Q: The target is small ubiquitin-related modifier (SUMO): MSEEKPKEGVKTENDHINLKVAGQDGSVVQFKIKRHTPLSKLMKAYCERQGLSMRQIRFRFDGQPINETDTPAQLEMEDEDTIDVFQQQTGGAASRGTVLHPALAVEW

The starting minibinder is: SLFFSEEELREIFSALKEIFRIIAEYYGFSLSIVEGMAENVMRNRPEIASLARRYLRERNEENRNILYDEAEDYVIIYYGAQQ

A: All structures and binding effects here are computed, and would need confirming by experiment.

Q: Binder Ala15 has no steady target contact, and Arg64 grazes target Glu3. Does A15L+R64Y improve predicted binding?

A: No, it is on a par. Neither new side chain finds a steady partner, so the starting design remains the baseline.

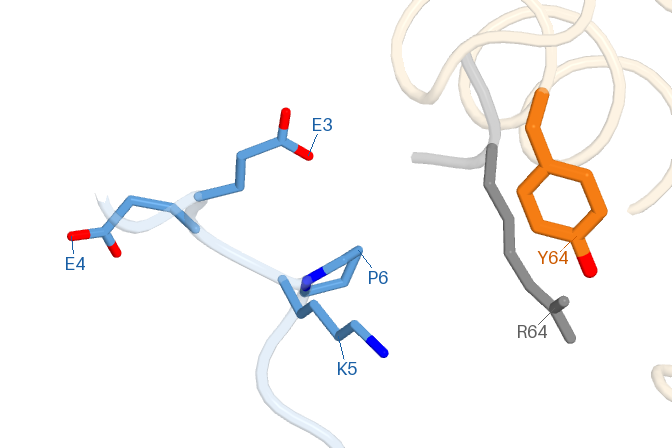
R64Y near target Glu3 to Pro6, with the old side chain gray, the new one orange and target residues blue. In every panel, a dashed line is a polar contact in that particular model; some don't hold up in repeat predictions, and the text doesn't count them.

Q: Binder Glu70 and Asp73 form salt bridges with target Lys41, and Asp73 also hydrogen-bonds to target Thr37. Is E70D+D73N an improvement?

A: No, it is a predicted step backward. The pose shifts, and although Asp70 keeps its bridge, neutral Asn73 holds only Thr37. Losing that charge pairing probably contributes.

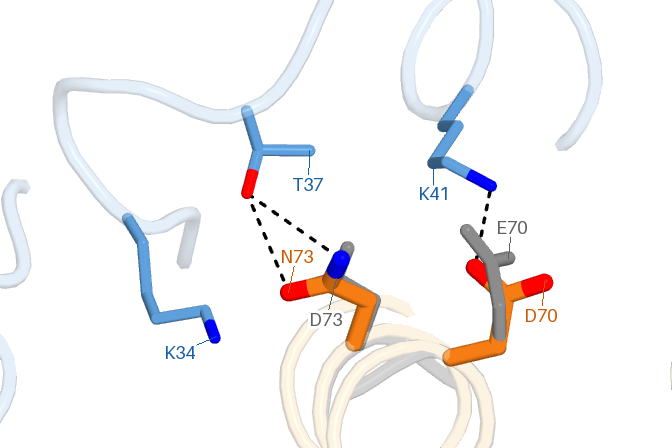
E70D+D73N near target Lys34, Thr37 and Lys41, with the old binder overlaid on the new pose.

Q: Binder Ile22 has no steady contact, while Glu72 bridges to target Lys34. Tell me what I22Y+E72K does to affinity.

A: It lowers predicted affinity sharply, and no reliable pose emerges. Lys72 would set like charges together, though the bulkier Tyr22 could also matter.

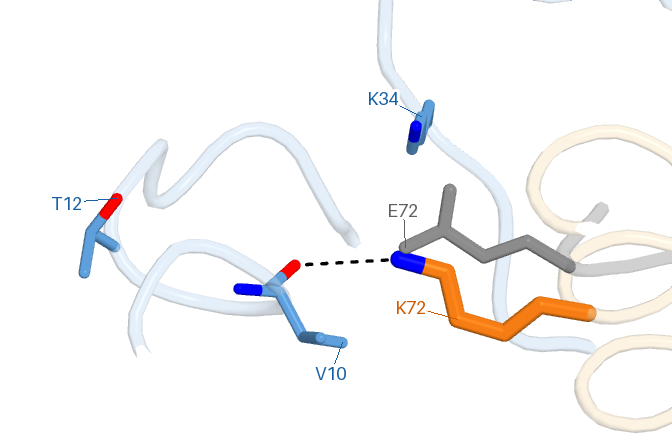
E72K near target Val10, Thr12 and Lys34.

Q: Binder Ile77 rests against target Phe31, Ile33, Lys41 and Leu42, and binder Ala81 against Gln30 and Phe31. Does I77F+A81L sacrifice binding strength?

A: Yes, heavily in the prediction, with no dependable placement. Enlarging both side chains may overfill this largely hydrophobic groove.

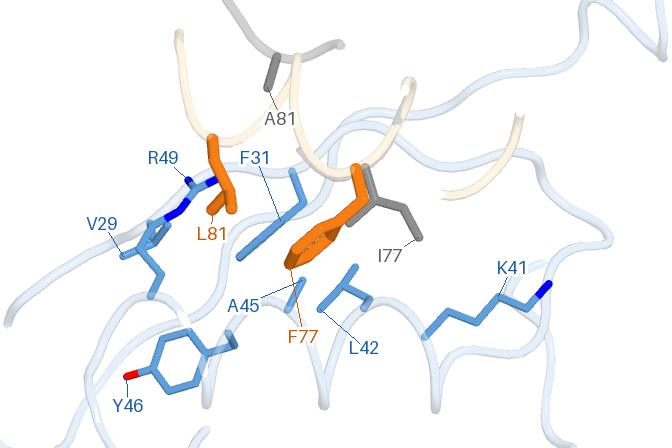
I77F+A81L overlaid on the earlier pose, near target Phe31, Leu42 and Tyr46.

Q: Binder Arg45 bridges to target Glu48, and Arg64 brushes target Glu3. Does R45Y+R64Y weaken or strengthen the association?

A: It strengthens the modelled association and becomes the baseline. Tyr45 lies against target Lys44 and Glu48, and Tyr64 against Pro6. Binder Asn44 gains a backbone hydrogen bond with Lys44, and binder Ile76 reaches target Lys34. Rings probably suit the proline and the carbon stems of those charged residues. R64Y brought no gain alongside A15L, which hints at Tyr45 without isolating it.

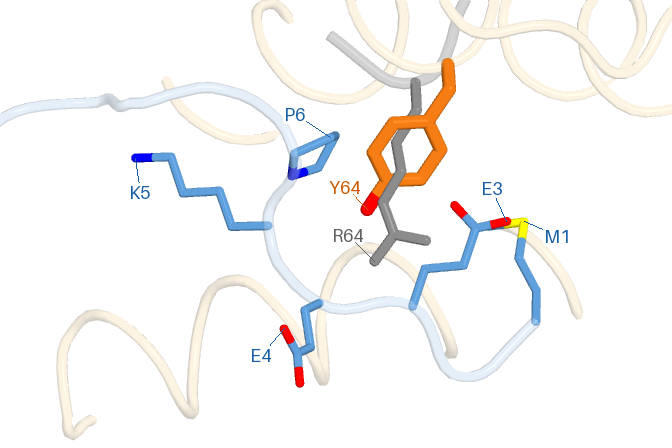
R64Y near target Met1, Glu4 and Pro6.

Q: Binder Tyr26 skims target Gly9 and Lys11, and Gly80 skims target Lys32. How is binding affected by Y26K+G80S?

A: Hardly at all in the prediction, so the baseline stays. Lys26 has no steady partner, while Ser80 meets target Phe31 and Lys32, hydrogen-bonding to the latter's backbone. The pose shifts, and losses such as binder Asp69's bridge to target Lys7 may offset the gains.

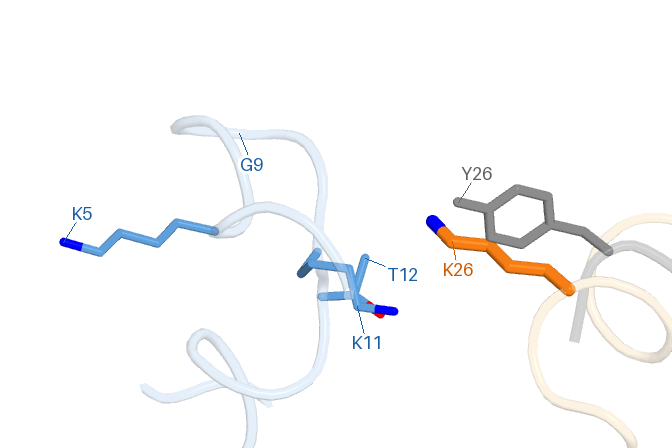
Y26K near target Gly9, Lys11 and Thr12.

Q: Binder Ile19 and Ile22 lightly touch target Met1, and Ile22 also target Glu4. Does I19W+I22N improve binding?

A: No, predicted binding declines greatly. Trp19 still only grazes Met1, and Asn22 holds nothing. Binder Tyr78 loses its backbone hydrogen bond with target Arg49, and binder Ala81 leaves target Gln30. These indirect losses may reflect disturbed packing of the binder's first helix.

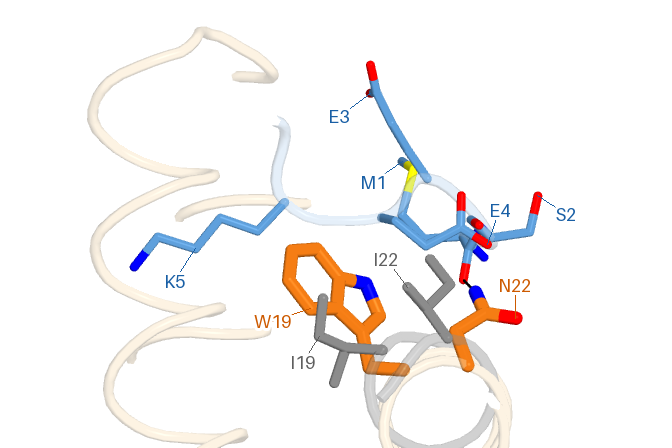
I19W+I22N near target Met1 to Lys5.

Q: Binder Ala15 brushes target Met1, and Tyr64 sits on target Pro6. Is A15V+Y64N an improvement?

A: No, it is a large predicted setback. Val15 has no steady contact, and Asn64 merely skims target Glu4 and Lys5. Binder Ile76, Ile77 and Ala81 also lose some packing. Removing the ring from Pro6 may be costly, but valine could also sit poorly in its helix.

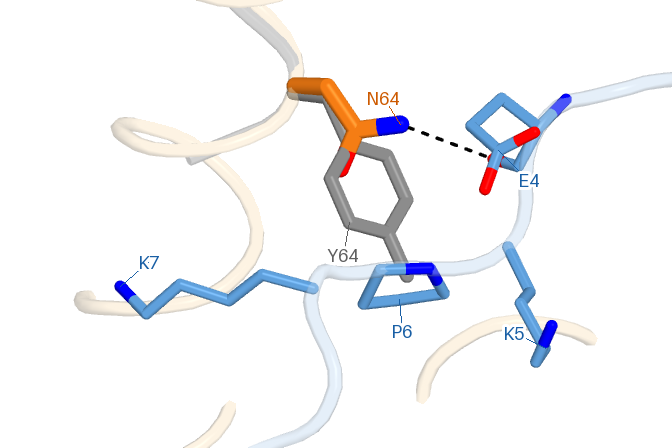
Y64N near target Glu4 to Lys7, with the old binder overlaid on the new pose.

Q: Neither binder Ala49 nor Tyr68 steadily contacts the target. What does A49R+Y68M do to affinity?

A: It lowers predicted affinity. Met68 gains packing against target Lys7, and Arg49 finds no partner, so the contacts don't explain the decline.

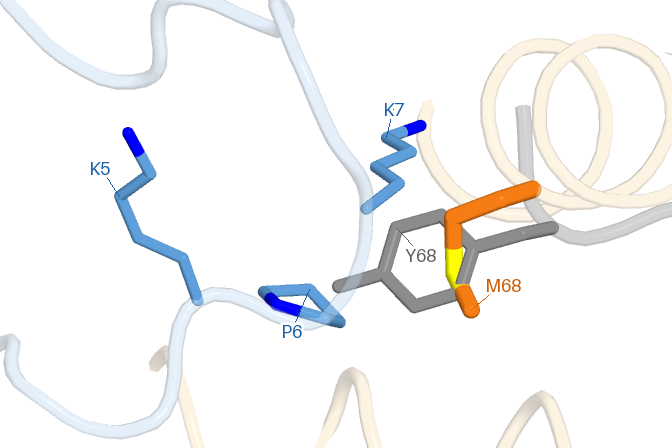
Y68M near target Lys5, Pro6 and Lys7.

Q: Binder Asn44 has its backbone hydrogen bond with target Lys44, and Asn65 grazes target Lys7. Does N44F+N65Y sacrifice strength?

A: Yes, predicted strength falls steeply, and no pose is trustworthy. Either ring might crowd a place that suits a small polar residue.

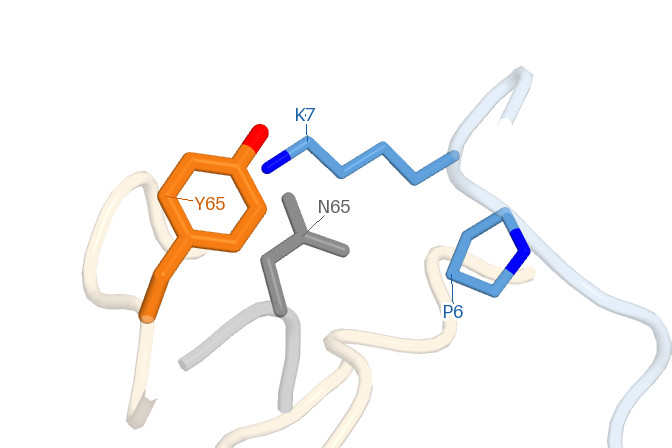
N65Y overlaid on the earlier pose, near target Pro6 and Lys7.

Q: Binder Ile76 lies against target His16, Lys32 and Lys34, and binder Ala81 against Gln30 and Phe31. Does I76W+A81L weaken or strengthen the association?

A: Neither, as modelled, and the baseline stands. In a shifted pose, Trp76 gives up Lys34, Leu81 adds Lys32, and binder Ile77 leaves target Leu42. Since leucine can fit at 81, Phe77 looks the likelier problem in I77F+A81L.

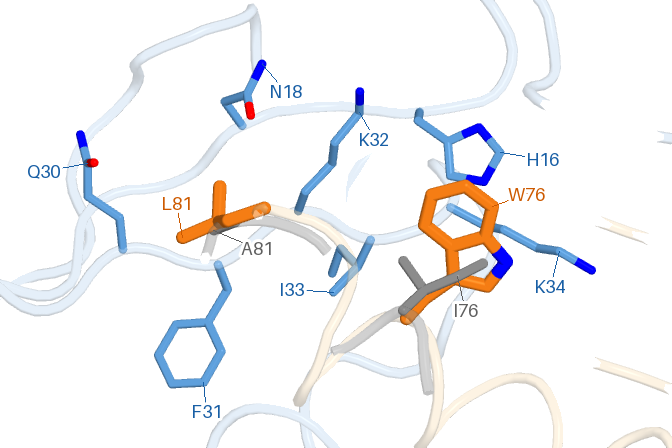
I76W+A81L near target His16, Gln30, Phe31 and Lys32.

Q: Binder Glu72 bridges to target Lys34, while binder Asp73 engages target Thr37 and Lys41. How is binding affected by E72D+D73S?

A: Negatively, in the prediction. Asp72 keeps its bridge, but Ser73 retains only the hydrogen bond to Thr37. As with Asn73, the missing charge beside Lys41 is a likely cause.

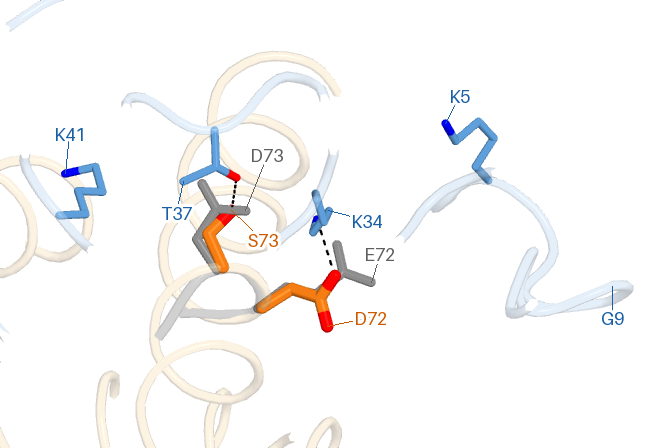
E72D+D73S near target Lys34, Thr37 and Lys41.

Q: Binder Arg43 and Gln82 have no steady target partners. Does R43H+Q82T improve binding?

A: No, predicted binding is level, and neither change is kept. The new residues also lack partners. Binder Asp69 loses its bridge to target Lys7, apparently at little cost.

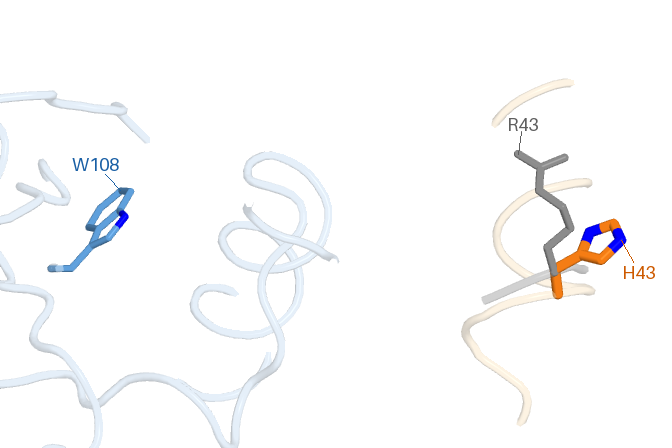
R43H near target Trp108.

Q: Binder Glu61 has no steady contact, and Gly80 just reaches target Lys32. Is E61L+G80S an improvement?

A: No, it is predicted to be far worse, with no convincing pose. Ser80 was tolerated earlier, so suspicion falls on Leu61 or the combination, though contacts offer no explanation.

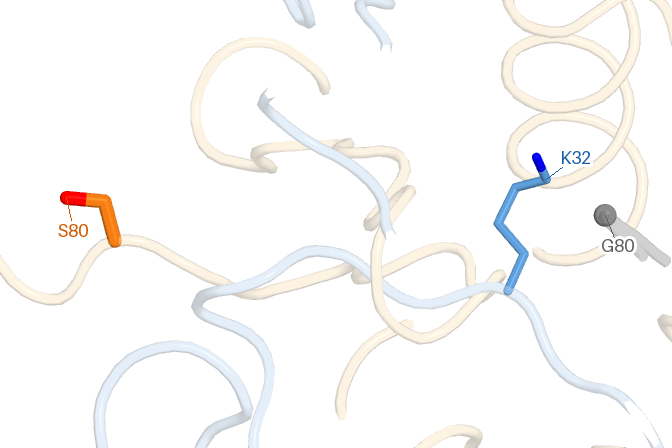
G80S overlaid on the earlier pose, near target Lys32.

Q: Binder Asn44 shares a backbone hydrogen bond with target Lys44, and Asn65 brushes target Lys7. What does N44D+N65S do to affinity?

A: It lowers predicted affinity greatly. The pose shifts, Asp44 loses that bond and only skims target Glu48, and Ser65 has no steady partner. Repulsion from Glu48 may contribute, but both variants replacing Asn44 also replace Asn65, so either could matter.

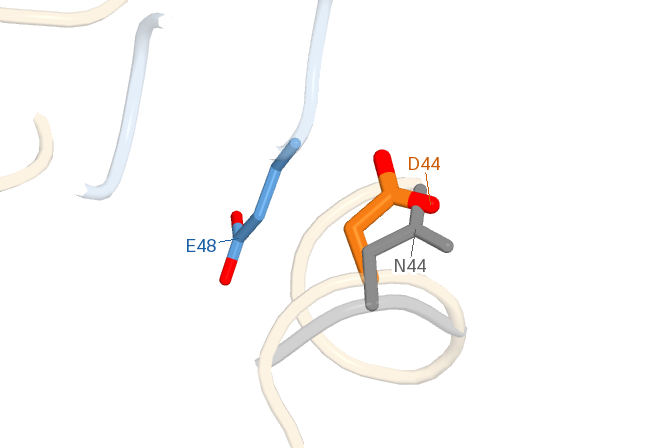
N44D near target Glu48, with the old binder overlaid on the new pose.

Q: Binder Ile19 grazes target Met1, and Ile77 sits among target Phe31, Ile33, Lys41 and Leu42. Does I19M+I77E sacrifice strength?

A: Yes, severely in the prediction, leaving no reliable pose. Burying a charge in that groove is probably costly, though Met19 isn't cleared.

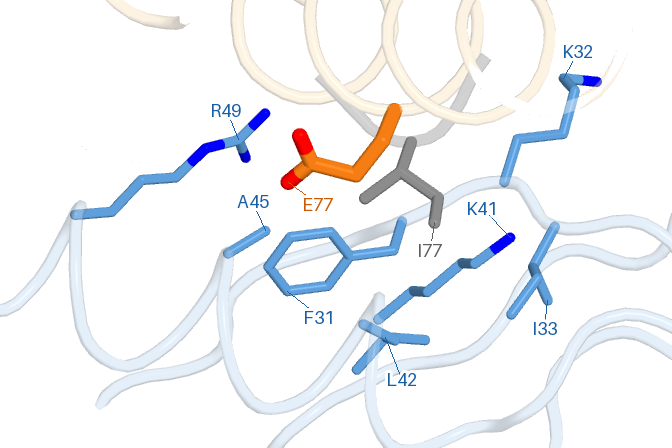
I77E overlaid on the earlier pose, near target Phe31, Ile33, Lys41 and Leu42.

Q: Binder Ala49 has no steady contact. Tyr78 rests on target Ala45 and hydrogen-bonds with target Glu48 and, through backbone, Arg49. Does A49G+Y78H weaken or strengthen the association?

A: It strengthens the predicted association and becomes the baseline. The pose shifts, His78 keeps only Ala45, and Gly49 has no partner. Binder Asn40 and Tyr45 now hydrogen-bond to target Glu48, and binder Glu47 bridges to target Lys44. The smaller side chains may let this region settle closer, but neither change can take sole credit.

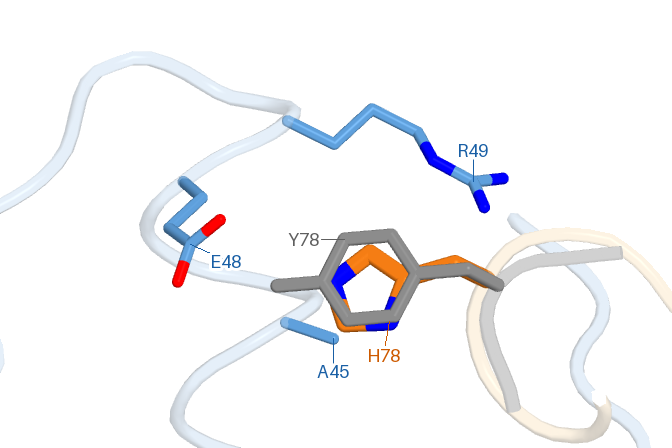
Y78H near target Ala45, Glu48 and Arg49.

Q: Which design is best overall?

A: The one carrying R45Y+A49G+R64Y+Y78H, predicted to bind far better than the start, with a confidently modelled interface: SLFFSEEELREIFSALKEIFRIIAEYYGFSLSIVEGMAENVMRNYPEIGSLARRYLRERNEENYNILYDEAEDYVIIHYGAQQ

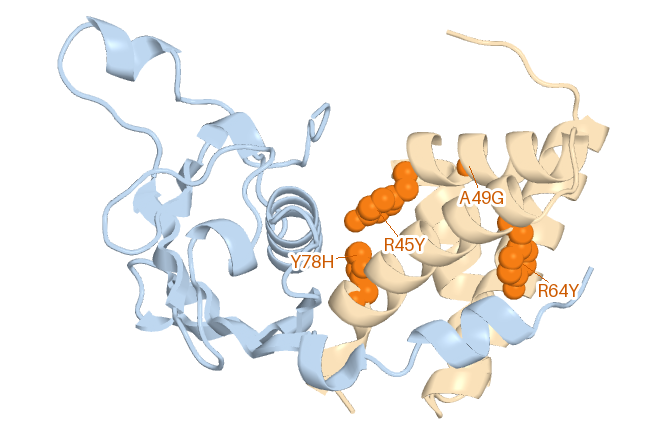
The final complex, with the target pale blue, the binder pale orange and the changed side chains as orange spheres.

Q: What does this target want from a binder?

A: The predictions favor a helix lying along the groove between the target's strand and helix. Binder Ile77 supplies a medium-sized hydrophobic side chain for target Phe31, Ile33 and Leu42, flanked by binder Ile76 and Ala81, which tolerate more bulk.

Around that core they favor acids: binder Glu70 and Asp73 for target Lys41, Glu72 for Lys34, and Glu47 for Lys44. At the target's helix, the preferred combination has binder Asn44, Tyr45, Gly49 and His78. Binder Tyr26 and Tyr27 cover target Val10, while binder Tyr64 is retained without a steady final contact.

Variants with a ring or charge at binder 77, lysine at 72, a neutral residue at 73, or replacements for both Asn44 and Asn65 are disfavored. Since changes come in pairs, these individual preferences remain inferences.